How does a binder get a grip on a surface where charged side chains sit right beside greasy ones? Charges that give up their water need new partners, while hydrocarbon needs a close-fitting cover. That was the problem posed by this site on a PepSY domain-containing protein from Pseudomonadota.

Here is the target: MKTLILTALVMAFASPAFAADKCDVPTGQWQPREALQKKLESEGWKVRSIKTEHGCYEAKALDANGKKLEAVFNPKTLESVGADSDDG

And here is the starting binder, a nanobody: EVQLLESGGGLVQPGGSLRLSCAASGRTSSIYIMGWFRQAPGKGREFVATILIGLDPDYYGDSVKGRFTISRDNSKNTAYLQMNSLRAEDTAVYYCAARNQLSLIIDKEERYDYWGQGTQVTVSS

A model of the two together, with the target as the first chain:
Amino acid sequence: MKTLILTALVMAFASPAFAADKCDVPTGQWQPREALQKKLESEGWKVRSIKTEHGCYEAKALDANGKKLEAVFNPKTLESVGADSDDG
Amino acid sequence: EVQLLESGGGLVQPGGSLRLSCAASGRTSSIYIMGWFRQAPGKGREFVATILIGLDPDYYGDSVKGRFTISRDNSKNTAYLQMNSLRAEDTAVYYCAARNQLSLIIDKEERYDYWGQGTQVTVSS
């Protein structure tokens, strides 16, 4: 009994047609989250978490003074993506 | 390739104010950090201020905190340094600098990729 819940077709309706992924990178090309963390720590970030948002990595970190920072990164290149983003 | 052009330097009396501008042109979409350094006669370049484009915290050197404010006009790719309560010790050539990588190591001149030619600020009675 392997009833695939037809809501699997609903997952196709997670609707890339209505909101484009900001980074547009196929999942198989993503570098590990740990690679981004290591890169950011080498640049002075105190990384608190890295999560996936809108097809990108979103890092939450602290600066040396304990102030909060959030920035978005391309998961293939690990380059920052519109840190000034209003994702407009 | 990015070009930076500073303006707004000049002669001012102690206690006065100046506003420096740094206009960026070329591949400006690759700039994530804009900042200011200064070089007084006989000294190395000293960190003054940095703005992380799109992030809230601005950063300042200890000698200018409370007197200088960095800001940016997103529509013009221009950073500004408002300098208030100027002192003779602020006399220097002020250089705009930019970096094509987002980093929190913001006060080391060797980490900056692009530099302007500098603008002279002289604080004298």

Numbering runs sequentially along each chain, with no antibody scheme. Every structure and outcome I describe came from a computer prediction, not from a lab measurement.

At the start, the binder's CDR3 loop lay against the target's Glu43, at the end of a helix, and the Gly44 and Trp45 that follow. CDR2 reached the target's Asp63, Lys67 and Leu69, and CDR1 met its Ser80. A script chose the mutations, all in the binder, and each variant was built on the running best and compared with it.

We began with I53P+L55F+R111L. Ile53 and Leu55, in CDR2, only grazed the target around Ala83, while Arg111, in CDR3, formed a salt bridge with its Glu43. This variant was predicted to bind far less strongly. No reliable complex emerged. The lost charge pair or a reshaped CDR2 could have been responsible.

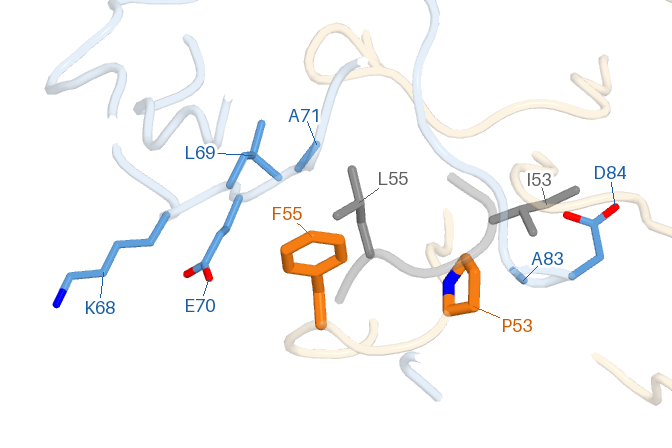
L55F and I53P near the target's Glu70, Ala83 and Asp84, with old side chains gray, new ones orange and target residues blue. Throughout, dashed lines are the polar contacts of just the one model drawn; the text counts only contacts that most of the models share.

S103F+I105G+R111S changed CDR3 residues that all held the target's Glu43: Ser103 by hydrogen bonds, Ile105 through backbone pairing and packing, and Arg111 by charge. Under these mutations, predicted binding was much worse. The binder found no convincing placement, plausibly because the glutamate lost so much support at once.

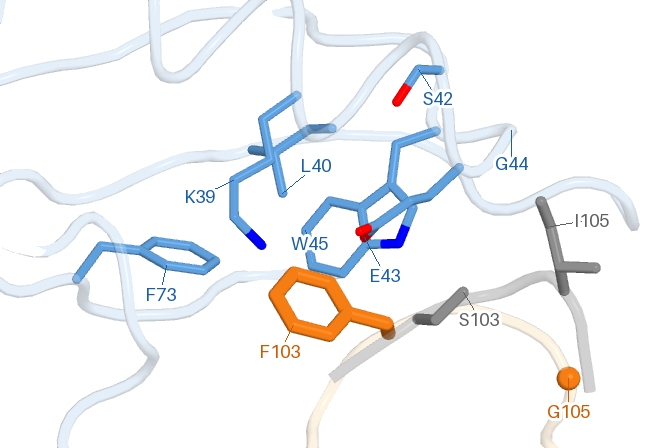
S103F and I105G beside the target's Glu43, Gly44 and Trp45.

Next came S30K+Q101E+I105L. Ser30, in CDR1, had no steady contact, Gln101 hydrogen-bonded to the target's Glu43, and Ile105 lay against that same residue. As far as modelled binding went, the combination was beneficial, and it became the running best. Lys30 formed a salt bridge with the target's Glu79, Glu101 formed one with its Lys39, and Leu105 packed on Glu43 and Gly44, without the backbone pairing. The binder's Leu102 gained a backbone hydrogen bond to Trp45, while its Tyr32 lost one to Ser80. Matching charges may have helped, but I can't credit any single mutation.

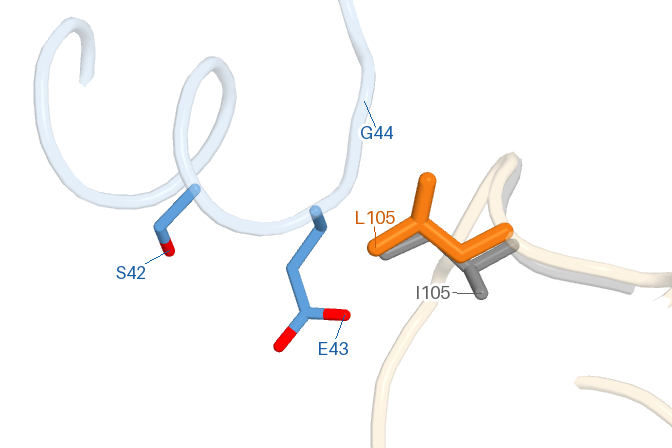
I105L beside the target's Ser42, Glu43 and Gly44.

G54Y put an aromatic ring on a CDR2 glycine that had no steady contact. The predicted consequence was that binding worsened. Tyr54 packed on the target's Ala83 and the Tyr32 hydrogen bond returned, but Leu102 lost its bond to Trp45. Perhaps the added bulk shifted the binder's seating.

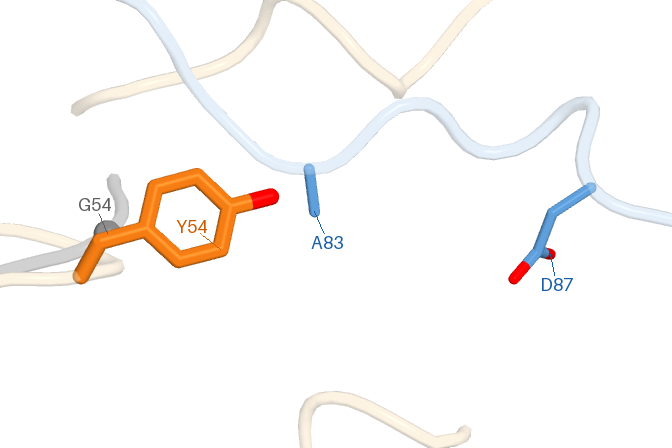
G54Y near the target's Ala83 and Asp87.

Now consider L104N. Leu104, in CDR3, paired its backbone with the target's Glu43 and packed against Gly44, Trp45, Asp63 and Leu69. With asparagine swapped in, the nanobody was expected to be a far weaker binder. It had no dependable pose. A shorter, polar amide was probably a poor cover for the tryptophan and leucine there.

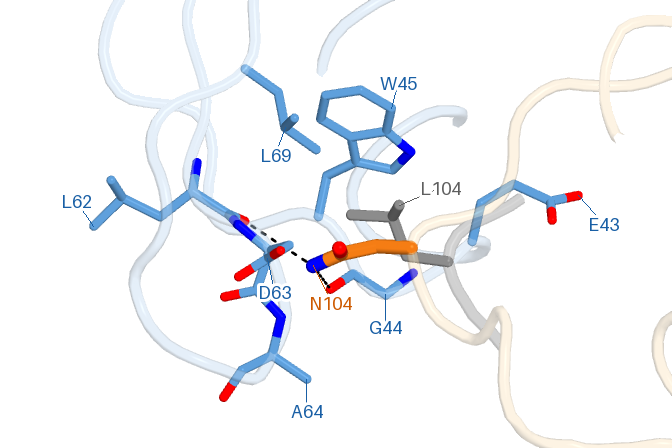
L104N among the target's Gly44, Trp45, Asp63 and Leu69.

In T28E+Y59R+L102V, Thr28 of CDR1 had no steady contact, Tyr59 of CDR2 packed on and hydrogen-bonded to the target's Asp63, and Leu102 held its Trp45. My read on the prediction was a large loss in affinity. Glu28 found no partner, Arg59 made a salt bridge with Asp63, and Val102 kept the packing on Trp45 without the backbone bond. The binder's Tyr32 regained its hydrogen bond, but Lys30 lost its salt bridge. A new charge pair evidently could not rescue the combination.

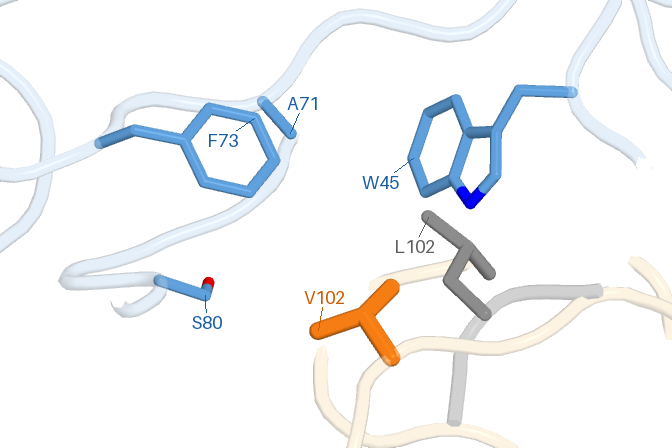
L102V near the target's Trp45, Ala71, Phe73 and Ser80.

L105V shortened the leucine resting on the target's Glu43 and Gly44. This variant was computed to bind much less strongly. Val105 recovered the backbone pairing with Glu43 but no longer covered Gly44, and Leu102 lost its bond to Trp45. Reach may have mattered, though those changes hardly explain so large a drop.

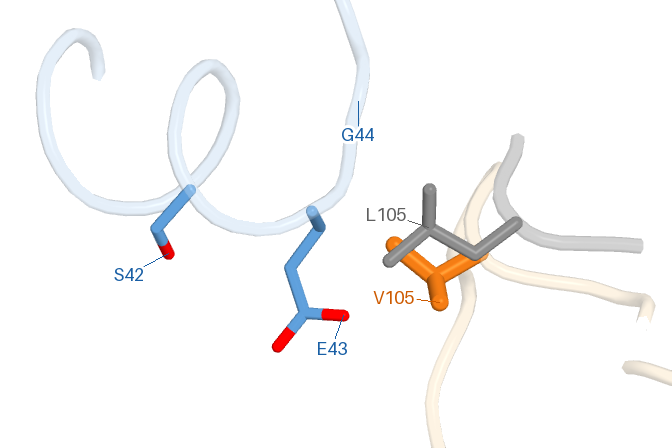
L105V beside the target's Ser42, Glu43 and Gly44.

I53V trimmed a CDR2 residue that just brushed the target's Ala83. Under this mutation, computed binding was essentially unaffected, and the running best stood. Valine brushed the same residue, and the binder's Pro57 slipped off Leu69. The missing methyl group had apparently contributed little.

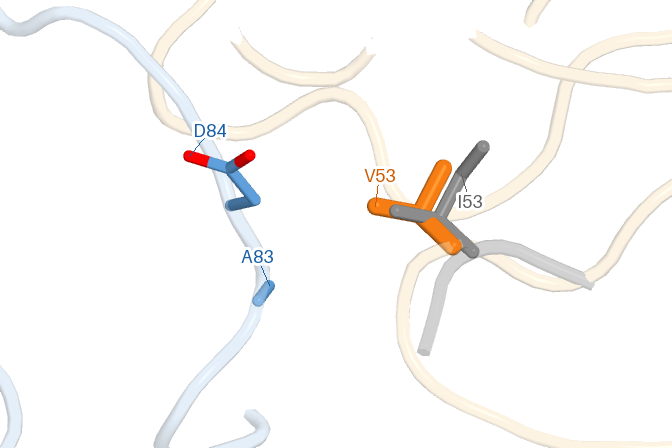
I53V near the target's Ala83 and Asp84.

G54M+R99E+L104H altered the uncontacted Gly54, the CDR3 Arg99 that paired with the target's Glu43, and Leu104 on its Trp45 and Leu69. For predicted binding, the set was severely detrimental. No trustworthy complex formed. An acid facing Glu43, a polar ring in leucine's place and extra bulk in CDR2 were all possible causes.

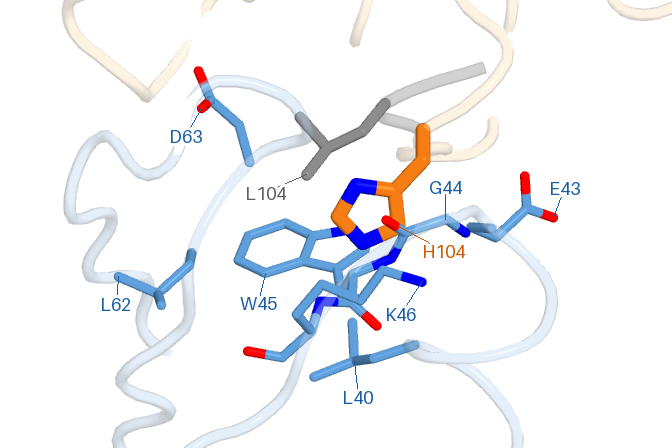
L104H, laid onto the earlier design's pose, near the target's Glu43, Trp45 and Asp63.

S29R placed a positive charge in CDR1, where serine skimmed the target's Asp84. The modelled consequence was that binding held about level, so the mutation was not kept. Arginine also only skimmed Asp84. An opposite charge nearby was not enough to make a salt bridge.

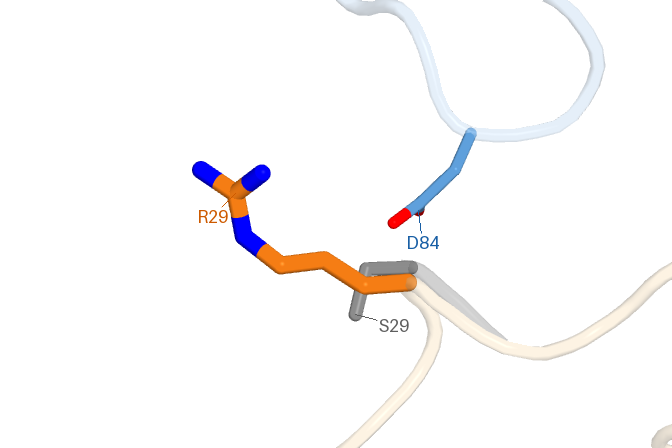
S29R near the target's Asp84.

E101Y replaced the CDR3 glutamate that paired with the target's Lys39 and packed on Glu43. With tyrosine swapped in, the nanobody was predicted to be a stronger binder, and this became the running best. Tyr101 packed against the target's Lys39, Glu43, Phe73 and Leu78 and hydrogen-bonded to the Leu78 backbone. The binder's Tyr32 also regained its bond to Ser80. Covering hydrocarbon while satisfying a backbone group was apparently worth more than the salt bridge.

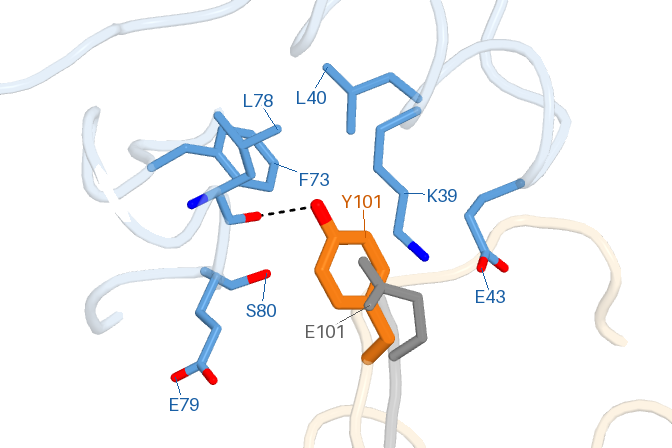
E101Y among the target's Lys39, Glu43, Phe73 and Leu78.

P57I changed a CDR2 proline that rested on the target's Lys67. My read here was a loss in predicted affinity. Ile57 touched both Lys67 and Leu69, but the binder's Tyr101 lost its packing on Leu78. Proline's rigidity may have helped position the rest of the interface.

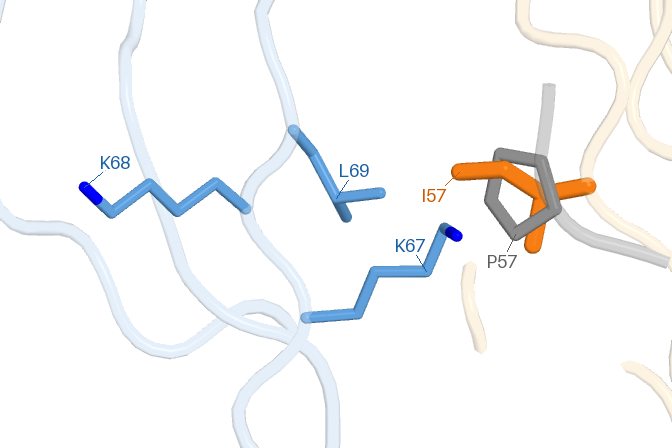
P57I beside the target's Lys67, Lys68 and Leu69.

R99H exchanged an arginine salt-bridged to the target's Glu43 for a shorter, mostly neutral residue. This variant was expected to bind about as strongly, and Arg99 stayed. Histidine scarcely reached the glutamate, so the bridge seemed dispensable, perhaps because the binder's Ser103 and Arg111 still served Glu43.

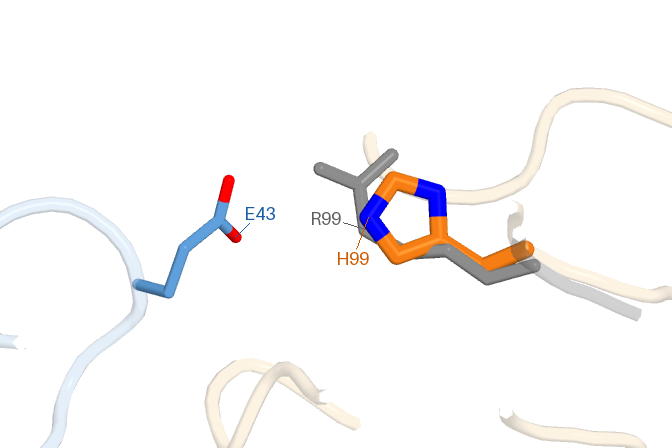
R99H near the target's Glu43.

Y32I acted on the CDR1 tyrosine that packed on the target's Ser80 and hydrogen-bonded to its backbone. Under this mutation, predicted binding was far worse. No credible pose remained. Isoleucine branches close to the backbone, and that shape may have fitted this spot badly.

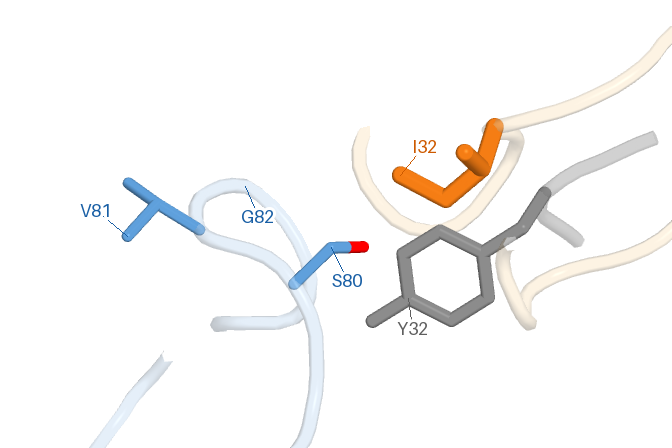
Y32I near the target's Ser80, Val81 and Gly82.

L102V was then tried alone. Leu102 packed on the target's Trp45 and Ser80, with its backbone hydrogen-bonded to Trp45. As far as computed binding went, the change was highly detrimental. The complex lost any well-defined arrangement, suggesting that valine was too short for the space. It could also have contributed to the earlier T28E+Y59R+L102V result.

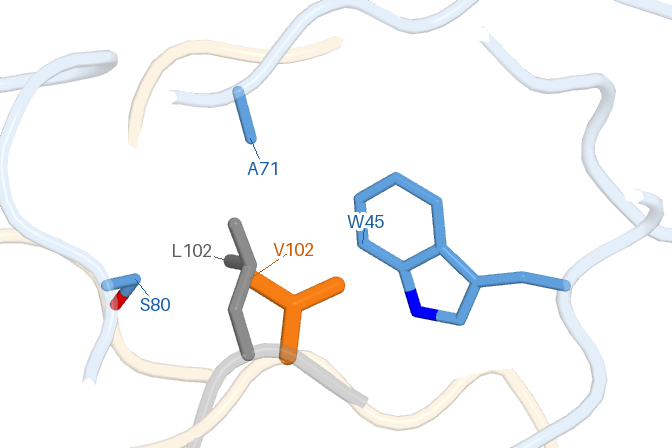
L102V between the target's Trp45, Ala71 and Ser80.

Y32G removed the side chain of Tyr32, which lay on the target's Ser80 and bonded to its backbone. The predicted consequence was that binding improved, giving a new running best. Gly32 made no steady contact, while the binder's Lys30 now packed on Glu79. So the tyrosine's contacts were expendable, and isoleucine's trouble was more likely its own shape. Glycine may have given CDR1 room or flexibility to settle.

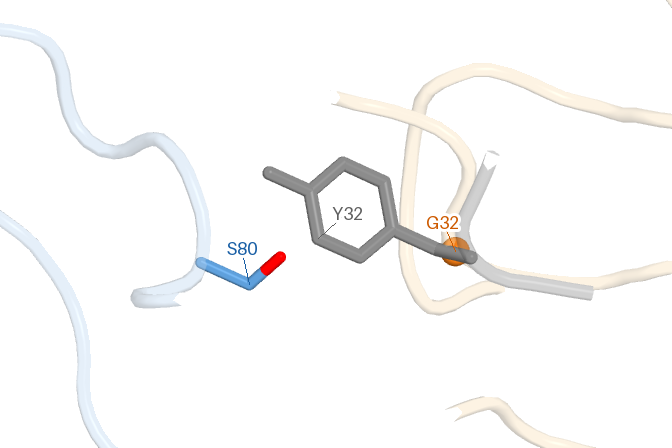
Y32G near the target's Ser80.

Y101L+L104I+R111G returned to CDR3. Tyr101 lay on the target's Phe73 and Leu78, Leu104 lay on its Trp45 and Leu69, and Arg111 held Glu43 and the Ser42 backbone. With these swapped in, the nanobody was expected to be a much weaker binder. It had no reliable placement. Losing the ring, reshaping the leucine and removing the charge could each have contributed.

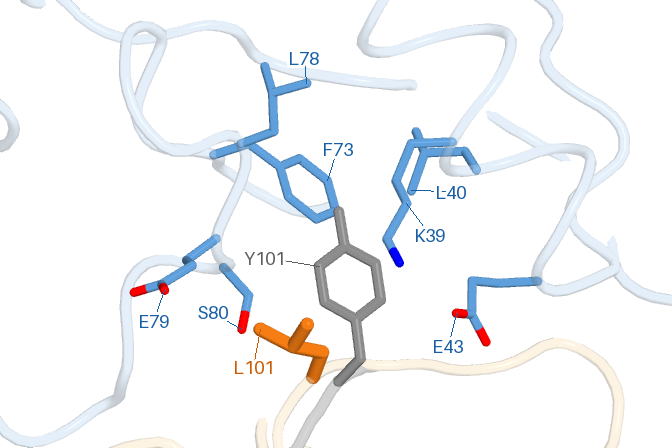
Y101L, laid onto the earlier design's pose, near the target's Lys39, Phe73 and Leu78.

L102Q put an amide in place of the leucine packed on the target's Trp45 and Ser80. My read was a large loss in modelled affinity. No convincing complex appeared. Glutamine has the length that valine lacked but is polar, so the position seemed to need both reach and hydrophobicity.

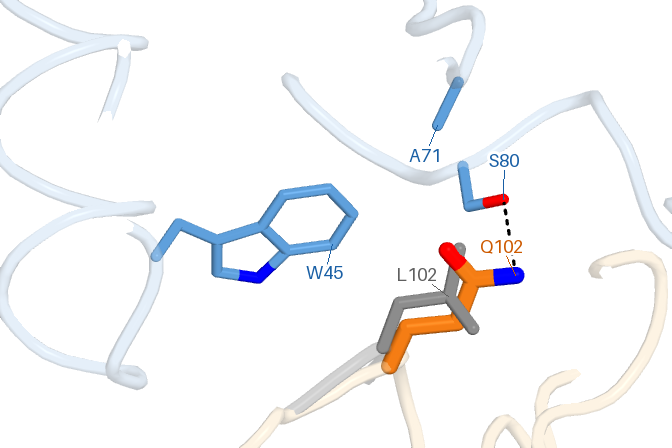
L102Q between the target's Trp45, Ala71 and Ser80.

L104I, on its own, moved a branch point in the residue that paired with the target's Glu43 backbone and covered Gly44, Trp45, Asp63 and Leu69. This variant was predicted to bind less strongly. Ile104 kept all the same partners, so the contacts don't explain the decline. I suspect a subtler mismatch in shape.

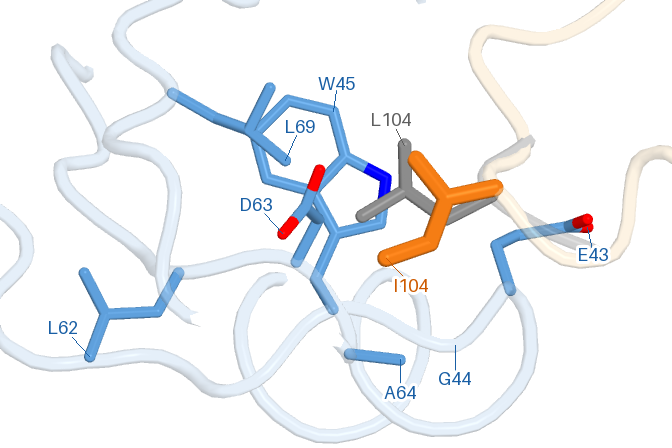
L104I among the target's Gly44, Trp45, Asp63 and Leu69.

The overall best was therefore the Y32G variant, carrying S30K+Y32G+E101Y+I105L, with the tyrosine at 101 standing where the original had glutamine. It was predicted to bind far better than the start, with a confidently modelled interface.

Here is its sequence: EVQLLESGGGLVQPGGSLRLSCAASGRTSKIGIMGWFRQAPGKGREFVATILIGLDPDYYGDSVKGRFTISRDNSKNTAYLQMNSLRAEDTAVYYCAARNYLSLLIDKEERYDYWGQGTQVTVSS

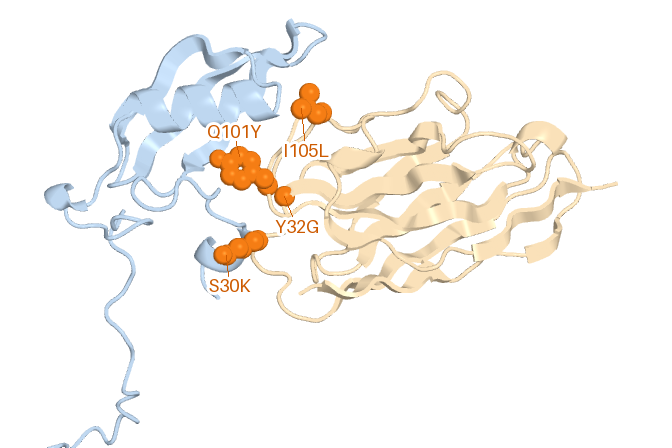
The whole final complex, with the target pale blue, the binder pale orange and side chains that differ from the start as orange spheres.

So what did this target want? Above all, the predictions favored a close-fitting CDR3. They favored tyrosine at binder position 101, covering the target's Phe73 and Leu78 and bonding to its backbone. They favored leucines at 102 and 104 against its Trp45, and leucine over valine at 105, against Glu43 and Gly44. The binder's Ser103 and Arg111 supplied polar partners for Glu43, though neither was mutated alone, and the salt bridge from Arg99 appeared optional.

Around that core, the best model had Lys30 paired with the target's Glu79, glycine at 32, Pro57 on Leu69 and Tyr59 bonded to Asp63. The predictions argued against shorter, polar or beta-branched replacements for the central leucines, against isoleucine at 32 or 57, and against a bulky ring at 54. Extra contacts at the rim did not pay when contacts in CDR3 were lost along the way.